Biochemist: Which surface does this 66-residue minibinder cover on its target, the putative trehalose operon repressor from Clostridioides difficile?

The target sequence, possibly a single domain, is: MLENSCSNDFFLNMHNFKGVESIVEDKKVNTATSVLHFSKILIDNKLSKKTGFKVGSEVYYLHRLRYIDNIPKILDINYFLCSIVRDLDVSIAQGSIYKYIEECLGTKIVSSRKIFKIEKATELELKTLPLNDYNCVGVIKNSVYTDDGKLFEYTESKHTPETFVFMDVTQRY

The starting binder is: SVDARVERLRDLVRRAGRPDVPSQALINGFGAAWQLLYSLPDSDPRKATLDRFIDALYAATRRRAQ

The predicted pose of the binder on its target:
Amino acid sequence: MLENSCSNDFFLNMHNFKGVESIVEDKKVNTATSVLHFSKILIDNKLSKKTGFKVGSEVYYLHRLRYIDNIPKILDINYFLCSIVRDLDVSIAQGSIYKYIEECLGTKIVSSRKIFKIEKATELELKTLPLNDYNCVGVIKNSVYTDDGKLFEYTESKHTPETFVFMDVTQRY
Amino acid sequence: SVDARVERLRDLVRRAGRPDVPSQALINGFGAAWQLLYSLPDSDPRKATLDRFIDALYAATRRRAQ
């Protein structure tokens, strides 16, 4: 499950698999998702290095813009392995993809690995996110695995700098 | 058709400032405009029109959030 921003002080929890819709329900705010792009592609050498998928893998390639209270907050660039996330379409992608994977496909999501970076904003981010005067975005690069250790998702979640907040609470044993 | 989808988006853009148009309609239209833009060859002149609709729908959505 991906951790995503919701409201101004959304916190990213590296042990939490909740989606934006799930976190927002806890805070009683309105959400929406707009699917800007949906396609099926084959992983080439360049994408294999970027995503961790094997060359020749068939993946769904998506751009999803996540709104909180009608404000675009997060741009997700998703790669989902077609052999695991079967029959994905635009309608399913407008909702909770993790709910679809677990409830409709019966696939168990066990772990994820997240890398946090600052990157220069691309034209897509400039045209979709309220960056104001910023020239950069906060990026979470998330790799997600099934219970048998198979990679099935690579996602880059693009956040405005003003909402890119990470908090971790560590308790000594 | 592509032309029919462009005309539906044009109608939405014309109405985007009206308070009776729901925010969800603007959000859905923004996605539809992007999807149509991505579906067209780079040489299609309707891509420039869709790019203008994208900018207008984005601006309308932002004005409502203020």
């Amino acid at each position: 499950m991906l951790e995503n921003s919701c409201s101004n002080d959304f916190f990213l929890n590296m042990h939490n698999f909740k989606g934006v819709e799930s976190i927002v329900e806890d805070k009683k705010v309105n959400t929406a998702t707009s699917v800007l792009h949906f396609s099926k592609i084959l992983i080439d050498n360049k994408l294999s290095k970027k995503t961790g998928f094997k060359v020749g893998s068939e993946v769904y390639y998506l751009h999803r813009l996540r709104y909180i209270d009608n404000i675009p907050k997060i741009l997700d660039i998703n790669y989902f392995l077609c052999s695991i996330v079967r029959d994905l379409d635009v309608s399913i992608a407008q909702g909770s993809i993790y709910k679809y994977i677990e409830e409709c496909l019966g696939t168990k999501i066990v772990s994820s690995r997240k890398i946090f970076k600052i990157e220069k904003a691309t034209e897509l981010e400039l045209k979709t996110l309220p960056l104001n005067d910023y020239n950069c975005v906060g990026v979470i690069k998330n790799s997600v695995y099934t219970d048998d250790g198979k990679l099935f998702e690579y996602t880059e979640s693009k956040h405005t700098p003003e909402t890119f907040v990470f908090m971790d609470v560590t308790q000594r044993y | 058709s592509v032309d029919a989808r462009v005309e539906r988006l044009r109608d939405l853009v014309r109405r985007a400032g009206r308070p009776d148009v729901p925010s969800q309609a603007l959000i859905n239209g923004f996605g539809a405009a992007w999807q149509l833009l991505y579906s067209l060859p780079d040489s299609d002149p309707r891509k420039a029109t869709l790019d203008r609709f994208i900018d207008a729908l984005y601006a309308a959505t932002r004005r409502r959030a203020q």

Structural biologist: Its second and third helices cover target strands bearing Ser34, Leu36 and Tyr67, the loop at Asn70, and a helix carrying Lys127. All structures and binding outcomes here are computed predictions, not measurements.

Biochemist: Take Q35E+Y38R. Binder Gln35 hydrogen-bonds to the target backbone at Val35 and Leu36, while binder Tyr38 contacts target Leu36, His37 and His63. Is the pair expected to enhance or reduce affinity?

Structural biologist: It is expected to reduce it greatly. Arg38 keeps a hydrogen bond to target His63, but Glu35 only grazes target Leu36, and binder Asp55 loses its salt bridge to target Lys127. Glutamate cannot donate a hydrogen bond as glutamine does, which may contribute.

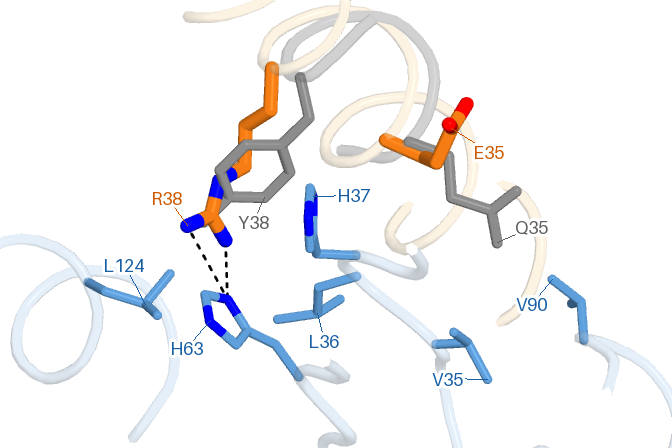
Q35E+Y38R near target Val35, Leu36, His37 and His63, with old side chains gray, new ones orange and target residues blue. Throughout, dashed lines are the polar contacts of just the one model drawn; the discussion ignores those that don't recur across predictions.

Biochemist: In Y38E+Y58R, Tyr38 changes along with the tyrosine that lies against target Thr128 and bonds to the Leu129 backbone. Does this mutant bind more tightly than the template, our best design so far?

Structural biologist: No, predicted binding is essentially unchanged, so the start remains the template. Glu38 hydrogen-bonds to target His37, and Arg58 to the target backbone at Leu126, Lys127 and Leu129. These polar contacts may offset the lost rings.

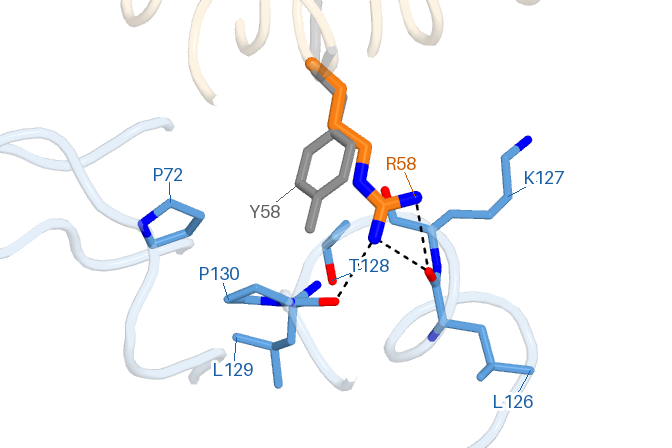
Y58R beside target Leu126, Lys127, Thr128 and Leu129.

Biochemist: F30Y+I54L replaces a phenylalanine resting on target Leu36, Leu65 and Thr128, and an isoleucine just reaching target Lys127. In what direction, if any, would binding move?

Structural biologist: Upward, in the prediction, and this becomes the template. Tyr30 still meets target Leu36 and Leu65, and Leu54 stays peripheral. Binder Ile27 gains packing against target Ser34, while binder Tyr58 gains target Pro72 and shifts its hydrogen bond to the Thr128 backbone. The helices may sit better, though neither replacement can take sole credit.

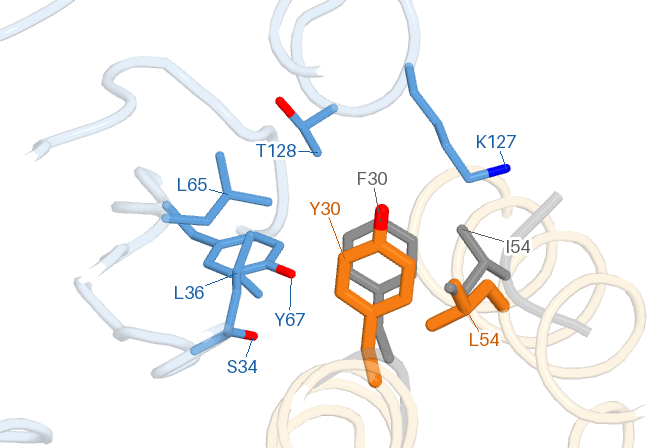
F30Y+I54L with target Leu36, Leu65, Lys127 and Thr128.

Biochemist: T61I+A65G alters the third helix, where the threonine contacts target Tyr67 and Asn70, and the alanine target Asn70 and Ile71. Does this mutant bind less well than the template?

Structural biologist: No, it is predicted to bind better, and both replacements carry forward. Ile61 rests on target Tyr67, Gly65 only skims the loop, and binder Arg62 now meets target Pro72. A hydrophobic side chain plausibly suits the tyrosine ring better than threonine does.

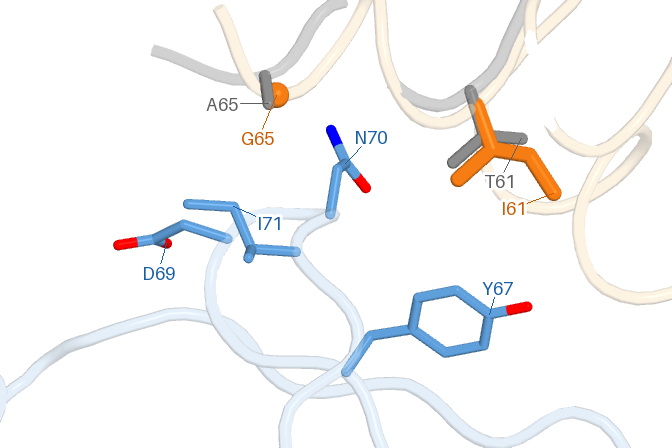
T61I+A65G by target Tyr67, Asp69, Asn70 and Ile71.

Biochemist: I61M+R62M changes those binder residues lying on target Tyr67 and Pro72. Can you tell me whether affinity improves?

Structural biologist: Predicted affinity is steady, and the template stays. Met61 keeps target Tyr67, while Met62 moves to target Ile71 and Pro130. Flexible methionines seem to supply comparable packing.

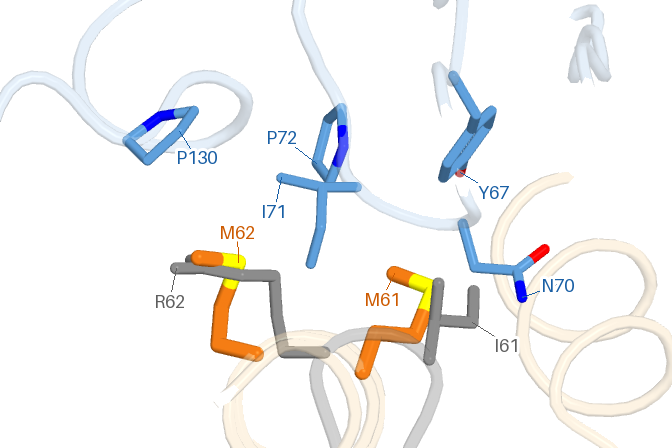
I61M+R62M with target Tyr67, Ile71, Pro72 and Pro130.

Biochemist: G31H+W34M affects the second helix. The glycine lightly brushes target Ser34 through Leu36, and the tryptophan spans target Leu36, Leu124 and Lys127. State how the interaction changes.

Structural biologist: The modelled interaction is greatly diminished, with no reliable placement of the binder. Histidine may crowd the strand, and methionine may cover too little of the surface beneath the tryptophan.

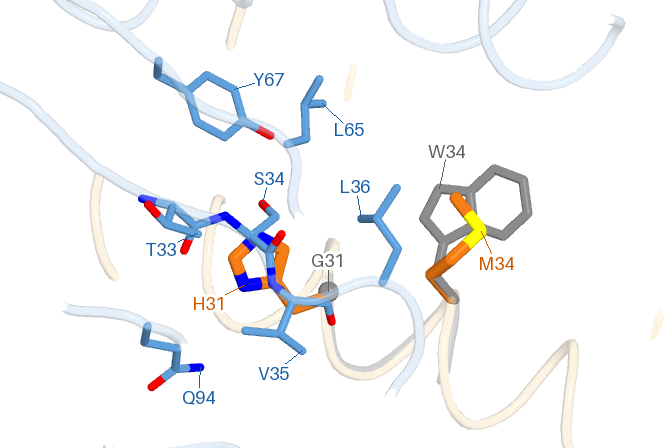
G31H+W34M laid onto the template's pose, near target Ser34, Val35 and Leu36.

Biochemist: In Q24K+L54I, the glutamine just reaches target Ala32, and the leucine now leans on target Lys127. Is this expected to enhance or reduce affinity?

Structural biologist: It is expected to enhance it, giving a new template. Lys24 has no lasting target contact, and the restored Ile54 only grazes target Lys127. The contacts don't explain the gain.

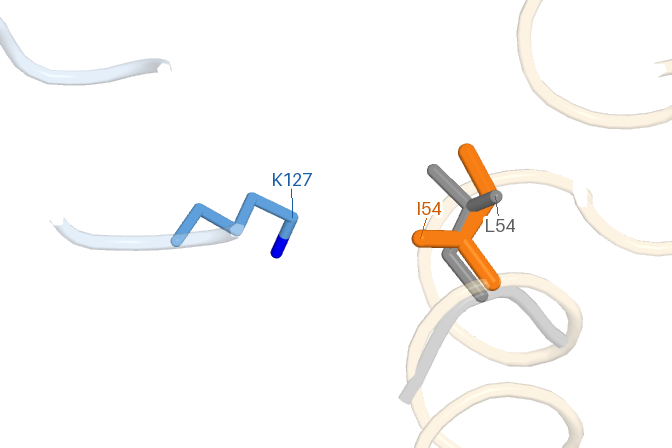
L54I beside target Lys127.

Biochemist: Q35V+Y58E removes the glutamine bonded to the backbone of target Val35, and the tyrosine contacting target Pro72 and Thr128. Does this mutant bind more tightly than the template?

Structural biologist: No, predicted binding is much weaker. The binder's new valine keeps the backbone-to-backbone bond with target Leu36, but its side chain cannot hydrogen-bond. Glu58 finds no stable partner, and binder Asp51 loses its salt bridge to target Lys127. Losing donors to the target backbone is a likely cause.

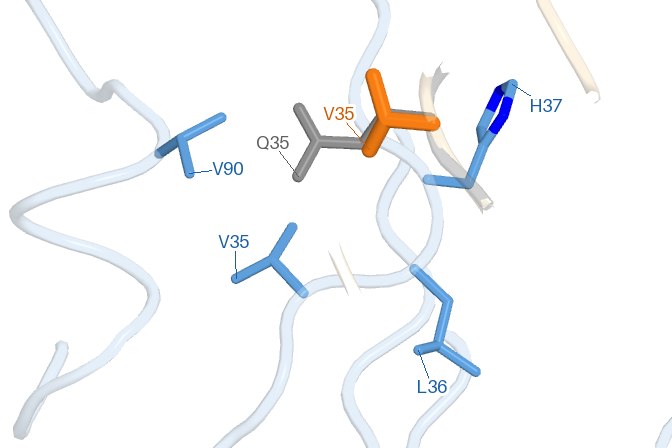
Q35V near target Val35, Leu36, His37 and Val90.

Biochemist: W34A+Q35Y replaces that same strand-binding glutamine and the tryptophan over target Leu36, Leu124 and Lys127. Which way would binding move?

Structural biologist: Sharply downward, by prediction, and no trustworthy complex emerges. Alanine probably leaves hydrophobic surface uncovered, while tyrosine may be too bulky to mimic glutamine.

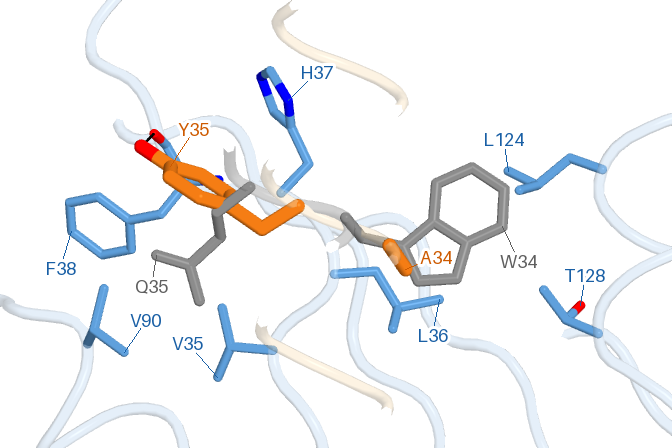
W34A+Q35Y with target Val35, Leu36, Val90 and Leu124.

Biochemist: Y30R+W34M exchanges binder rings that both rest on target Leu36. Does this mutant bind less well than the template?

Structural biologist: Yes, far less well in the prediction, which leaves its position on the target uncertain. The patch around target Leu36 seems to prefer aromatic cover, although these replacements can't be judged separately.

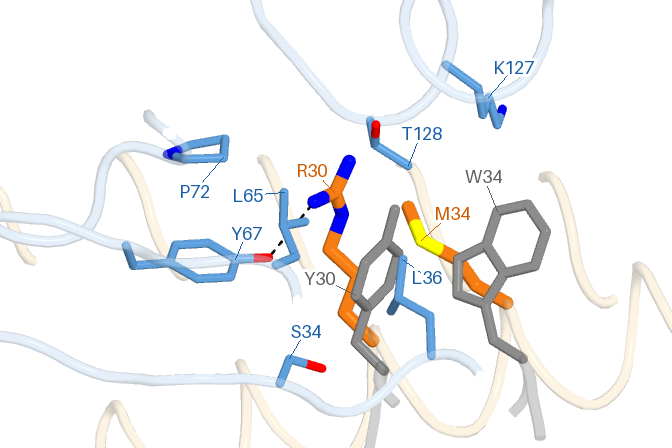
Y30R+W34M near target Leu36, Leu65, Lys127 and Thr128.

Biochemist: In S23R+I27L, the serine hydrogen-bonds to target Asn70, and the isoleucine nestles among target Ala32, Ser34 and Tyr67. Can you tell me whether affinity improves?

Structural biologist: No, computed affinity drops steeply. Arg23 touches target Asn70 without the hydrogen bond. Leu27 keeps its backbone bond to target Ser34 and its contact with Tyr67, but loses the packing against Ala32 and Ser34. Arginine's bulk or leucine's different branching may spoil the fit.

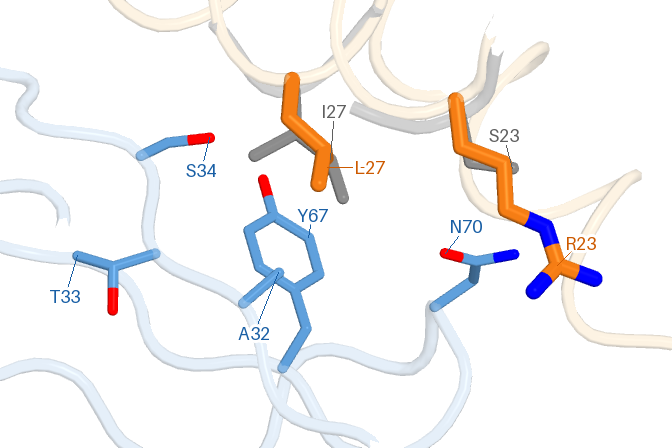
S23R+I27L with target Ala32, Ser34, Tyr67 and Asn70.

Biochemist: K24V+G31I changes a lysine with no regular target partner and the glycine facing target Ser34 through Leu36. State how this alters the interaction.

Structural biologist: The predicted interaction is severely diminished, and the binder finds no convincing seat. As with histidine, I suspect a bulky side chain at binder position 31 holds the helix off the strand.

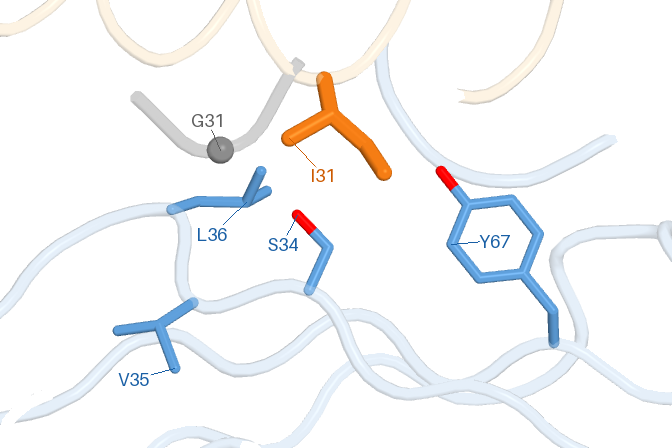
G31I by target Ser34, Val35, Leu36 and Tyr67.

Biochemist: Y38S+D51P removes the ring contacting target Leu36, His37 and His63, and an aspartate paired with target Lys127. Is it expected to enhance or reduce affinity?

Structural biologist: It is expected to do neither, so the template stands. Ser38 hydrogen-bonds to target His37, and Pro51 makes no persistent contact. The ring and this salt bridge appear dispensable, perhaps because binder Asp55 can still pair with the lysine.

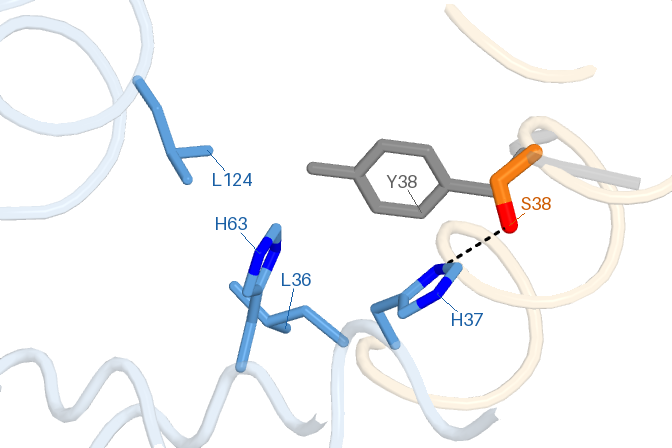
Y38S near target Leu36, His37 and His63.

Biochemist: Y38W+Y58F replaces the tyrosines that hydrogen-bond to target His63 and the Thr128 backbone, respectively. Does this mutant bind more tightly than the template?

Structural biologist: No, modelled binding is far weaker. Trp38 lies against target His37 and His63, and Phe58 against target Pro72 and Thr128, but neither hydrogen-bonds. Binder Arg62 also leaves target Pro72. The missing hydroxyl at position 58 could matter, as could tryptophan's size.

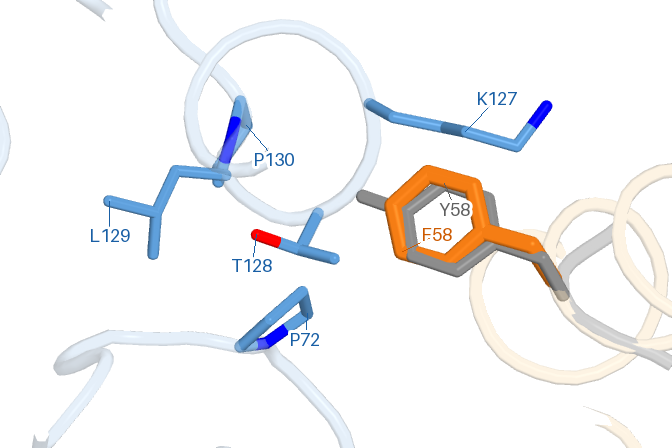
Y58F with target Pro72, Thr128 and Leu129.

Biochemist: Y30T+I61L changes the tyrosine on target Leu36 and the isoleucine on target Tyr67. In what direction would binding move?

Structural biologist: Far downward, according to the prediction. Both new side chains make only glancing contact, and binder Ile27 loses its hold on target Ser34. Poorer filling of this surface probably loosens the neighbouring contacts.

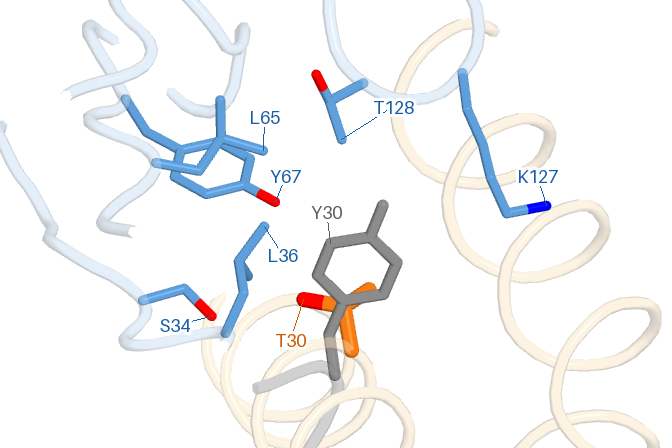
Y30T near target Ser34, Leu36, Leu65 and Tyr67.

Biochemist: I61V+R64K replaces that isoleucine on target Tyr67 and an arginine lying against target Asn70. Does this mutant bind less well than the template?

Structural biologist: Yes, it is predicted to bind less well. Val61 still meets target Tyr67, but Lys64 scarcely reaches target Asn70. Both side chains are smaller and may bury less surface.

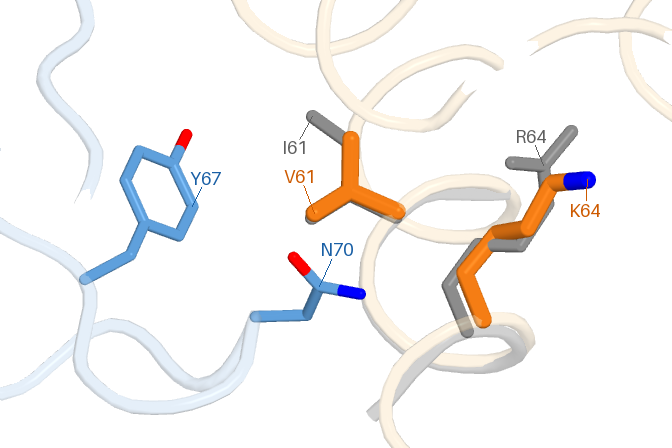
I61V+R64K beside target Tyr67 and Asn70.

Biochemist: I27V+Y38D changes the isoleucine among target Ala32, Ser34 and Tyr67, and the tyrosine by target Leu36, His37 and His63. Can you tell me whether affinity improves?

Structural biologist: Predicted affinity holds steady, and the template is kept. Val27 preserves the isoleucine's contacts and adds target Thr33, suggesting that beta branching suits this spot. Asp38 hydrogen-bonds to target His37, while binder Gln35 loses its backbone bond to target Leu36.

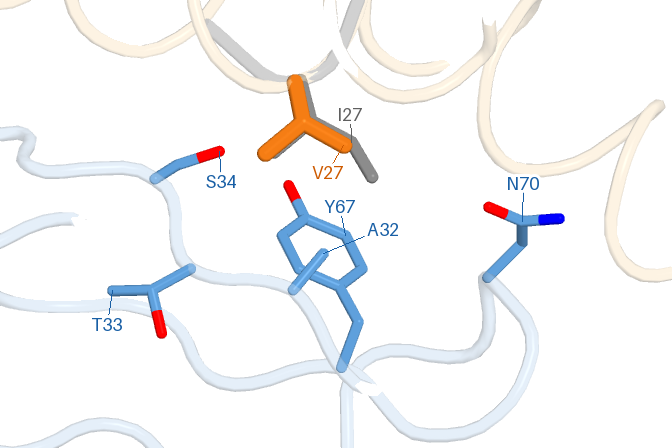
I27V with target Ala32, Thr33, Ser34 and Tyr67.

Biochemist: Which design is best overall?

Structural biologist: The one carrying Q24K+F30Y+T61I+A65G, with position 54 back to isoleucine. It is predicted to bind far better than the start, and its interface is modelled with confidence.

Its sequence is: SVDARVERLRDLVRRAGRPDVPSKALINGYGAAWQLLYSLPDSDPRKATLDRFIDALYAAIRRRGQ

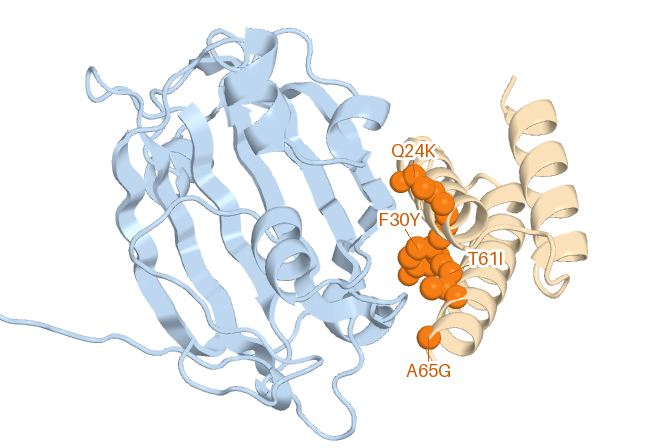
The whole final complex, with the target pale blue, the binder pale orange and side chains that differ from the start as orange spheres.

Biochemist: What does this target want from a binder?

Structural biologist: Replacements come in pairs here, so single-position lessons are inferences. The predictions favor aromatic binder residues at 30 and 34 over target Leu36, glycine at 31 where helix meets strand, and beta-branched isoleucine or valine at 27. They also favor side chains that donate hydrogen bonds to the target backbone: glutamine at 35 and tyrosine at 58, where arginine also seems acceptable.

Against target Tyr67, binder position 61 does well with isoleucine or methionine, whereas the mutants carrying leucine or valine fare worse. Near target Asn70, binder Ser23 and Arg64 look worth keeping. Binder position 38 tolerates serine, aspartate or glutamate bonding to target His37, but the mutants with arginine or tryptophan there do poorly.

Above all, the predictions argue against adding bulk at binder position 31, stripping the rings from 30 and 34, or giving up the hydrogen bonds that side chains 35 and 58 make to the target backbone.